# An antibody Fv against an ArsR-family regulator

The target was an ArsR-family transcriptional regulator from Halorhodospira. Its binding site spanned helices, strands and loops, offering both charged side chains and nonpolar surface to an antibody Fv.

Target sequence: MGMGESQPDAETLAFIAAQFRALGEPLRLQLLHALRDGEKSVGELVELTGSSQPNISRHLSVLRQHGLVRRRSCGTLAYFAIAAPHVFDLCDAVCGVQGGGQPASAPRQPDVP

Starting Fv: VH: QVQLQESGAEVMKPGASVKISCKATGYGYTIYYMEWMKQRPGGGLEYIGEIYFPRGGSYYNEKFKGKATFTADTSSNTAYMQLSSLTSEDSAVYYCARWYNLVYYWGQGTTLTVSS VL: DIELTQSPATLSVTPGDSVSLSCRASQSVEVFVHWYQQKSHEPPRLLIKYASIRDSGIPSRFSGSGSGTDFTLSINSVETEDFGMYFCGQDFDDEMTFGGGTKLEIK

The predicted pose of the binder on its target:
């Protein structure tokens, strides 16, 4: 990020814009909120969101490419977890809720084709 | 100004256990995970593992399973790593680290000396 | 484990020279390579994340490139404060690993 009166260079602006595009998807926000209380497998995220496994995997890949989640394996399962918890502060700011340390409950959102 | 502050240097005897702390301070105080690394004198960095919370598991690099145990106290934004059954091979600098707000932060390091 | 091989082990240069440091992965890690600088008795500092993105506050003389298995850190016109150790690390899979390092020293 830029500092003081200096402006971010073009590469930094592109990076910031890419982060917002990664967050600009309701299902990806739902996935992030589902992960707020701990790591989950792809299968658990499919159940929680009601979306298909290929769609969930695609969105998790987008989040991972932008450093928002981390992936680990345990046996044959892949687990995902929050890597950039500041996203919840952003969500709180947009929704107008008061800031705090307590995780907010994320409602399940229906999958939209 | 986010900082990761580790506990101070330790001198231990073989066979003992030690608990290293890593406290997150500054804006964005909530800690959701922490990574741990080992660096021997003149050597490269080794990843020990990471812990996720408030309700997450821990992942341990196979080399450190049974050696390291992670815990955390979310109310104080502090992660802990316990090293058990210490040997001279455990003498190293230990770092906590994590991504926060798309920046990667390192603690200042905790030097552990295990006298043989 | 995914092995990261850094080369060369040591670069001896004069301030003002431009250099490239190599990091090669034993299998594809996509863009999940990060570059760190470490000076004596200090913790590492992130320079480049995700192969090519400078961290906040990193001078533009540092740049990163590559994807898959071959990664490069470039320093255009080395300054005296740039001398020290440089590590690459990958977090593509659960077995996060680091390269052995490249020492950048004054000629």
């Amino acid at each position: 990020m830029g500092m003081g009166e200096s402006q971010p260079d073009a590469e930094t602006l592109a990076f910031i814009a890419a982060q917002f595009r990664a967050l600009g998807e309701p299902l990806r926000l739902q996935l992030l909120h589902a992960l707020r209380d701990g790591e989950k497998s792809v299968g658990e995220l499919v159940e929680l969101t009601g979306s298909s496994q290929p769609n969930i995997s695609r969105h998790l890949s987008v989040l991972r490419q932008h450093g928002l989640v981390r992936r680990r394996s345990c046996g044959t399962l892949a687990y995902f977890a929050i890597a950039a918890p500041h996203v919840f502060d952003l969500c709180d700011a947009v929704c107008g809720v008061q800031g705090g340390g307590q995780p907010a409950s994320a409602p399940r959102q229906p999958d939209v084709p | 100004q986010v900082q990761l502050q580790e506990s101070g240097a330790e001198v231990m005897k073989p066979g003992a256990s030690v608990k290293i702390s890593c406290k997150a301070t500054g804006y964005g105080y909530t800690i959701y995970y922490m990574e741990w690394m080992k660096q021997r004198p003149g050597g490269g960095l080794e990843y020990i593992g990471e812990i996720y919370f408030p309700r997450g598991g821990s992942y341990y690099n196979e080399k450190f399973k049974g050696k390291a145990t992670f815990t955390a106290d979310t109310s104080s934004n502090t992660a802990y790593m316990q090293l058990s059954s210490l040997t001279s091979e455990d003498s190293a600098v230990y770092y906590c680290a994590r991504w926060y707000n798309l920046v990667y932060y390192w603690g200042q390091g905790t030097t552990l000396t295990v006298s043989s | 484990d995914i092995e990261l091989t850094q080369s060369p082990a040591t670069l001896s240069v004069t301030p003002g020279d431009s250099v490239s440091l190599s990091c090669r992965a034993s299998q594809s890690v996509e863009v999940f390579v990060h570059w760190y600088q470490q000076k004596s008795h200090e913790p590492p500092r992130l320079l480049i994340k995700y192969a090519s993105i400078r961290d906040s506050g990193i001078p533009s003389r540092f740049s990163g490139s590559g994807s898959g298995t071959d990664f490069t850190l470039s320093i255009n016109s080395v300054e005296t404060e740039d001398f020290g150790m440089y590590f690459c690390g990958q977090d593509f899979d659960d077995e996060m690993t680091f390269g052995g390092g490249t020492k950048l020293e004054i000629k």

Binder residues are marked HC (heavy chain) or LC (light chain) and numbered sequentially along each chain; unmarked residues belong to the target. Nothing here was made or assayed, and all structures and effects on binding are predictions. Each mutant was built on, and compared with, the working design, the best one up to that point.

## The F15–H86 patch and the LC contacts

HC N101M made the Fv less likely to bind, by the model. The asparagine, in HC CDR3, had rested against H86 and hydrogen-bonded to it. Methionine is longer and lacks the amide, which may explain why the mutant could not be placed reliably on the target.

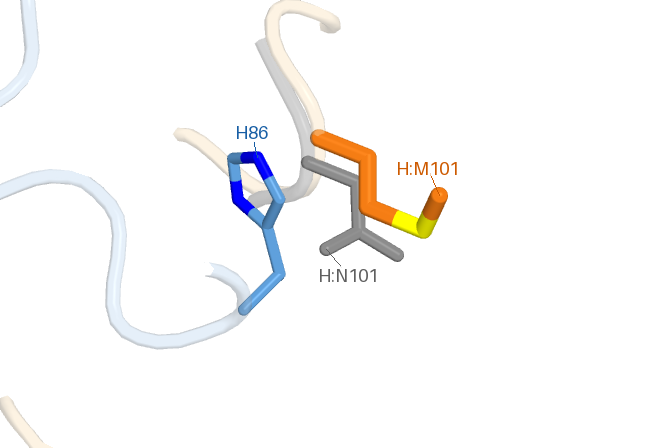
HC N101M overlaid on the earlier pose near H86, with the old side chain gray, the new one orange and the target blue. These views use one predicted model apiece and draw its polar contacts as dashes; the text follows the consensus of the predictions, so the two can differ.

HC L102F with LC D94E underperformed in silico. The leucine had lain against F15, Q19 and H86, while the aspartate, in LC CDR3, had met R72 and S73 and hydrogen-bonded to the S73 backbone. Both mutations kept the chemical character but added size. No dependable binding mode emerged, and either could have been responsible.

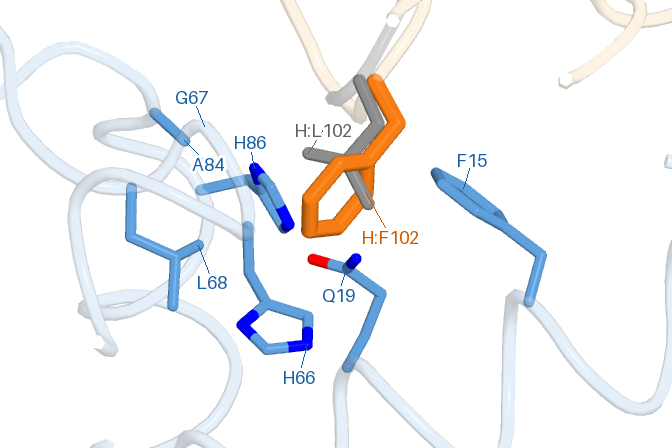
HC L102F laid onto the earlier pose among target residues including F15, Q19 and H86.

The pair HC R55E and LC F32Y was predicted to destabilize the complex. The arginine had only grazed D37, G38 and E39, and the phenylalanine, in LC CDR1, had leaned on R64 and Q65. The mutant's pose was uncertain. A glutamate might be repelled by that acidic loop, but its effect could not be separated from that of the added hydroxyl.

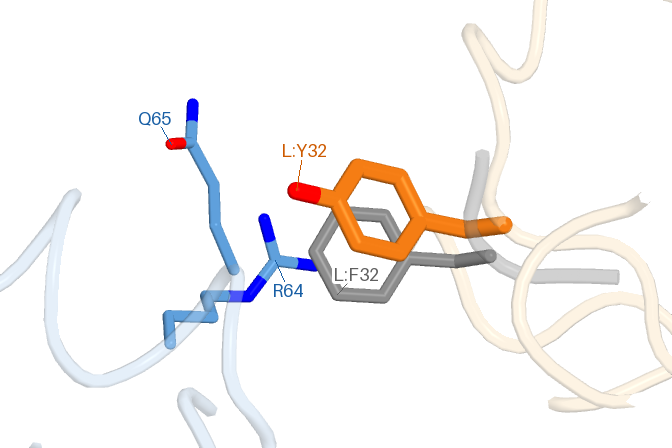
LC F32Y superimposed on the earlier pose beside R64 and Q65.

With LC K49R, the modelled interaction got weaker. This framework lysine had lain against F15, presumably through its aliphatic stem. Arginine kept the charge but yielded no trustworthy pose, so its broad guanidinium group may have fitted poorly beside the ring.

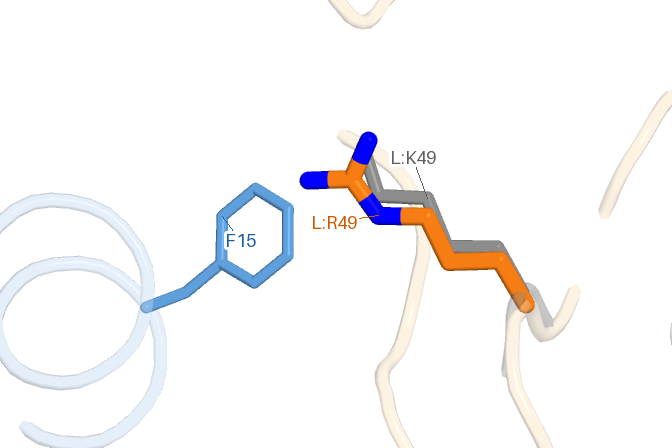
LC K49R next to F15, overlaid on the earlier pose.

A mutant carrying HC N101Y and LC F32L was expected to be a weaker binder. It replaced the amide at H86 with a large ring, and the ring at R64 and Q65 with a branched chain. Its placement was unresolved. The earlier methionine result cast suspicion on HC 101, although the leucine was not tried alone.

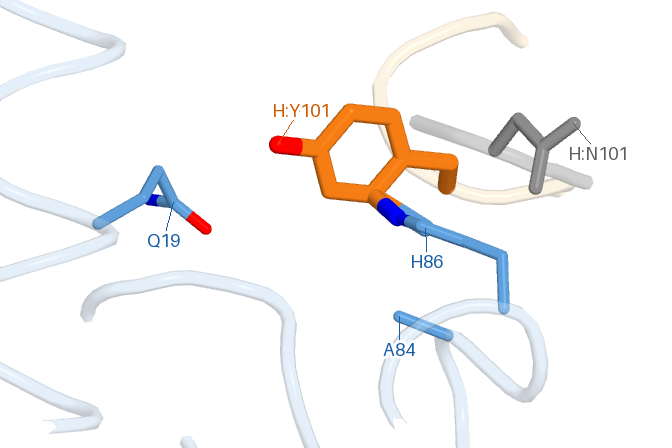
HC N101Y with target residues Q19, A84 and H86.

HC L102Q lowered the likelihood of binding, by the model, and left the pose in doubt. Glutamine put a polar amide where leucine had covered F15 and touched Q19 and H86. Burying an amide is costly without hydrogen-bond partners, so this patch probably preferred a compact nonpolar group.

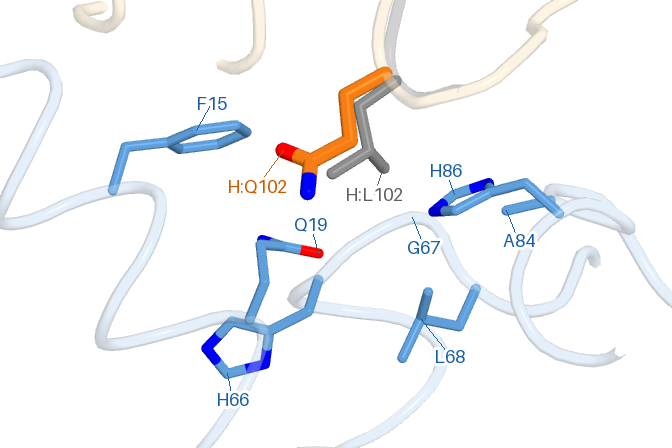
HC L102Q laid onto the earlier pose, with surroundings that include F15, Q19 and H86.

Together, HC Y100H and LC D94F weakened the modelled interaction. The tyrosine had sat against P85, a common pairing of aromatic and proline rings, and histidine offered a smaller, more polar face. Phenylalanine could not reproduce the aspartate's hydrogen bond to S73. With no clear pose, the two effects remained entangled.

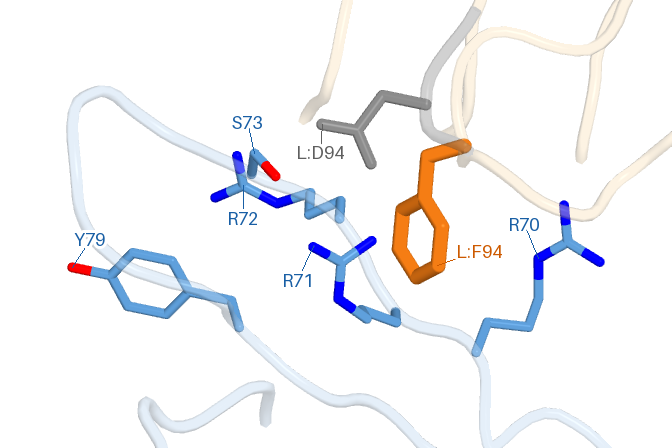
LC D94F overlaid on the earlier pose alongside R70, R71, R72, S73 and Y79.

## The strand at R70

LC D91N was predicted to destabilize the complex. The aspartate had formed a salt bridge with R70, as had HC E35 and HC E50. Asparagine has nearly the same shape but no charge, and the mutant found no convincing orientation. The charge itself therefore seemed to matter, even with other acids nearby.

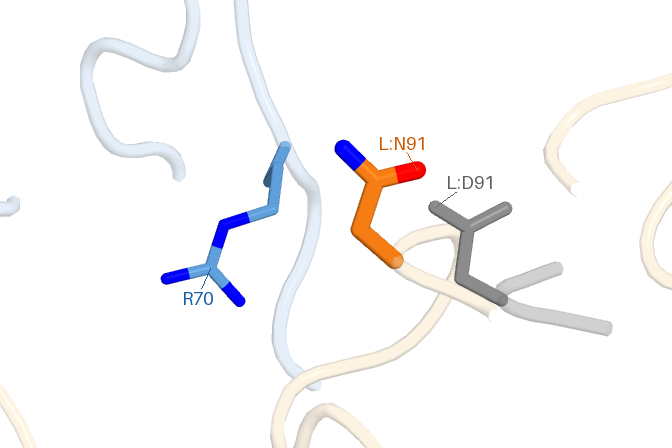
LC D91N and the target's R70.

The HC Y33N mutant underperformed in silico. The tyrosine, in HC CDR1, had lain against R70, and aromatic rings suit both the stem and the flat cationic head of arginine. The short asparagine probably could not supply that surface, and its complex was poorly defined.

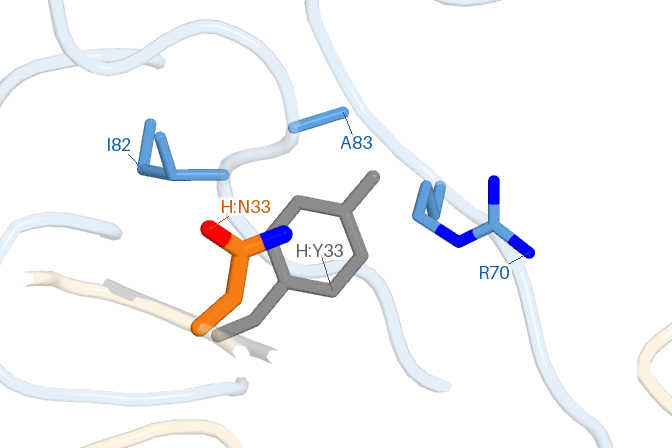
HC Y33N superimposed on the earlier pose near R70, I82 and A83.

## The acidic loop and the adjoining strands

HC I31K was predicted to stabilize the complex, and it became the working design. The isoleucine had made no consistent contact, whereas the lysine rested against D37. A long, positive side chain plausibly suited this acidic loop, although no salt bridge appeared.

The Fv also shifted. HC Y29 gained a hydrogen bond to the R36 backbone and a contact with I82, and HC Y33 gained a hydrogen bond to E39. In exchange, HC Y32 left P85, HC L102 left Q19, and HC E50 lost its salt bridge to R70. The benefit may have come from this reseating as much as from the lysine's own contact.

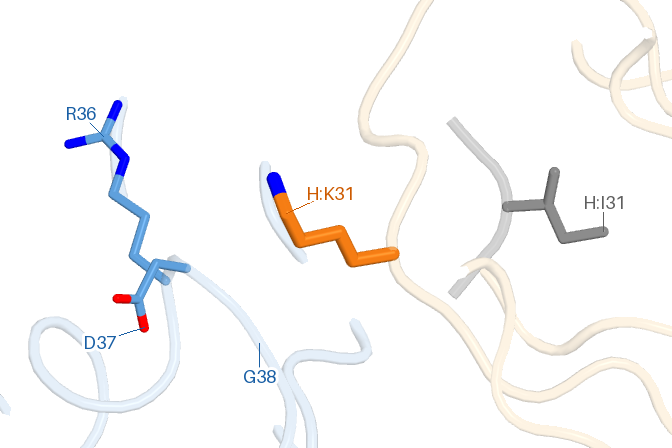
HC I31K beside R36, D37 and G38, with the old binder laid onto the new pose.

Combining HC E50W with HC S58G gave a design expected to be a weaker binder. In HC CDR2, the glutamate had lain against R72 and the serine had brushed R72 and S73. The tryptophan instead met A83 and P85, and the glycine only skimmed R70. As the pose moved, LC D94 picked up R72, but HC Y33 lost R70 and R71, and HC Y52 lost G38. The new nonpolar contacts apparently did not repay these losses, though neither mutation was isolated.

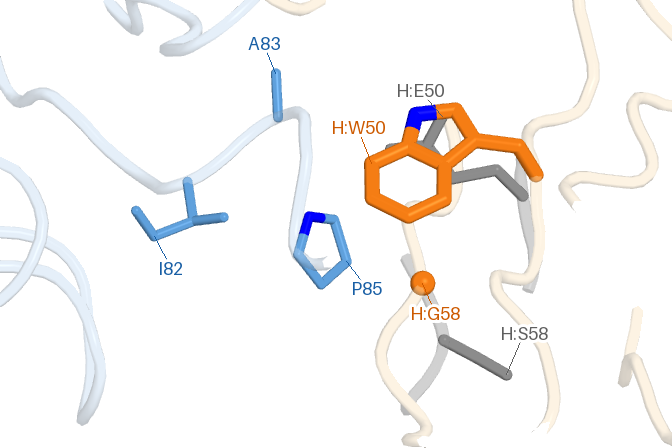
HC E50W and HC S58G with I82, A83 and P85, the old binder overlaid on the new pose.

## The CDR2 loops and the helix at Q65

With LC Y50T, the Fv was far less likely to bind, by the model. In the working design, this tyrosine both lay against F15 and hydrogen-bonded to the G67 backbone. Threonine retained a hydroxyl but probably lacked the reach for either role, and no credible pose was found.

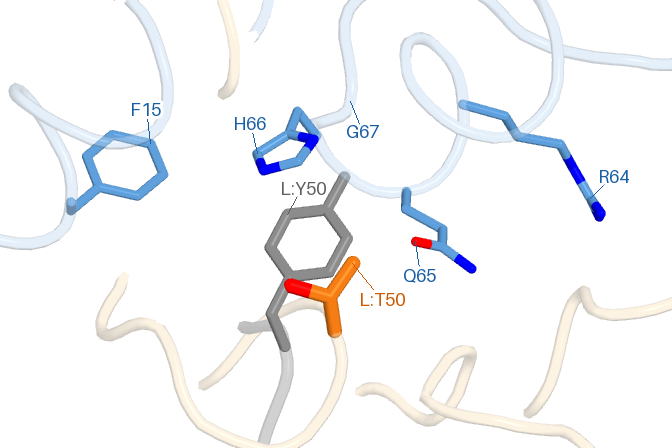
LC Y50T with F15 and the stretch from R64 to G67.

HC Y52N made the modelled interaction much weaker. The tyrosine had covered G38, E39 and A81 while hydrogen-bonding to the E39 backbone. Asparagine can form hydrogen bonds too, but likely could not span the same surface. The mutant's orientation remained unsettled.

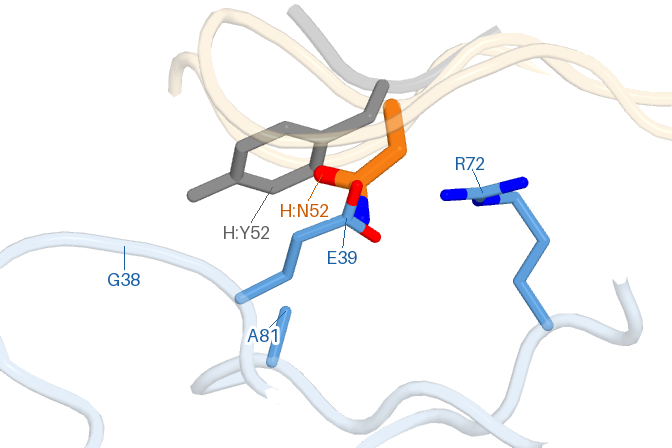
HC Y52N laid onto the earlier pose near G38, E39, R72 and A81.

HC Y52T underperformed in silico, though less severely. The threonine made only glancing contact with E39, and the Fv shifted. HC Y32 regained P85 and HC E50 formed salt bridges with R70 and R72, but HC Y33 lost its hydrogen bond to E39 and its contacts with R71 and R72. Both replacements at HC 52 thus suggested that a small polar group could not stand in for the ring.

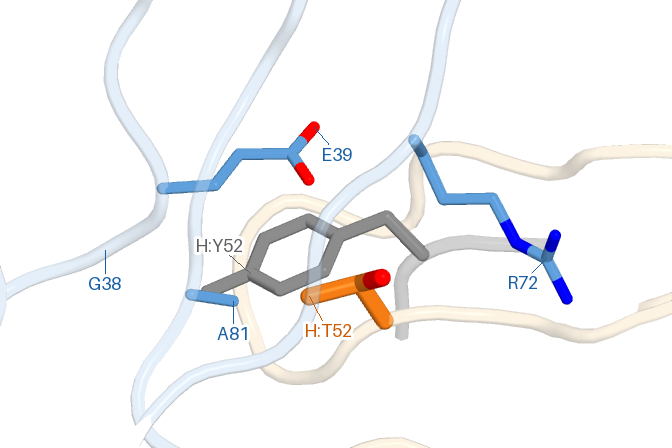
HC Y52T with target residues G38, E39, R72 and A81.

HC R55K with LC F32I outperformed the working design in silico by a wide margin and took its place. Neither arginine nor lysine at HC 55 held a lasting contact. The isoleucine touched Q65, where phenylalanine had touched both R64 and Q65. Elsewhere, LC D91 gained a salt bridge to R64, and HC W99 settled against G67 and hydrogen-bonded to its backbone, while HC Y52 lost A81.

Removing the ring may have freed R64 to pair with LC D91. However, leucine at LC 32 had belonged to a losing pair in an earlier background, and neither new mutation was tried alone, so the credit could not be assigned.

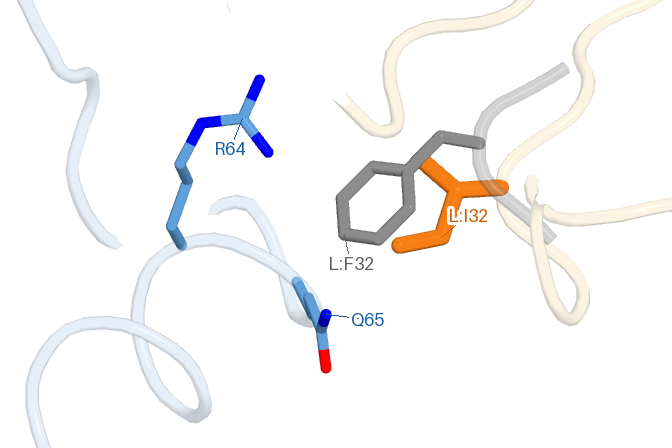
LC F32I beside R64 and Q65.

## The interface as a whole

The best design carried HC I31K, HC R55K and LC F32I. It was expected to be a much stronger binder than the starting Fv, and its interface was modelled with confidence.

Final Fv: VH: QVQLQESGAEVMKPGASVKISCKATGYGYTKYYMEWMKQRPGGGLEYIGEIYFPKGGSYYNEKFKGKATFTADTSSNTAYMQLSSLTSEDSAVYYCARWYNLVYYWGQGTTLTVSS VL: DIELTQSPATLSVTPGDSVSLSCRASQSVEVIVHWYQQKSHEPPRLLIKYASIRDSGIPSRFSGSGSGTDFTLSINSVETEDFGMYFCGQDFDDEMTFGGGTKLEIK

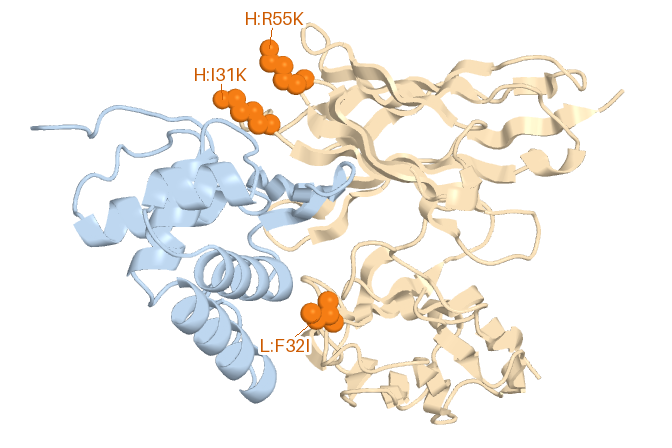
The whole final complex, with the target pale blue, the binder pale orange and side chains that differ from the start as orange spheres.

The predictions favored acids facing the target's arginines. In the final model, LC D91 paired with R64 and R70, HC E35 with R70, and LC D94 with R71. Near the acidic loop they favored lysine at HC 31, which by then also hydrogen-bonded to the D37 backbone.

They also favored tyrosines that combined broad contact with a hydrogen bond: HC Y33 along R70 to R72 and at E39, HC Y52 at E39, and LC Y50 at F15 and G67. The F15–H86 patch was best served by asparagine at HC 101, leucine at HC 102 and lysine at LC 49. Isoleucine at LC 32 and lysine at HC 55 were supported only as a pair.

The changes to avoid, by these predictions, were shrinking those tyrosines to small polar residues, neutralizing LC D91, making HC L102 polar, and placing bulkier side chains at HC 101 or LC 49.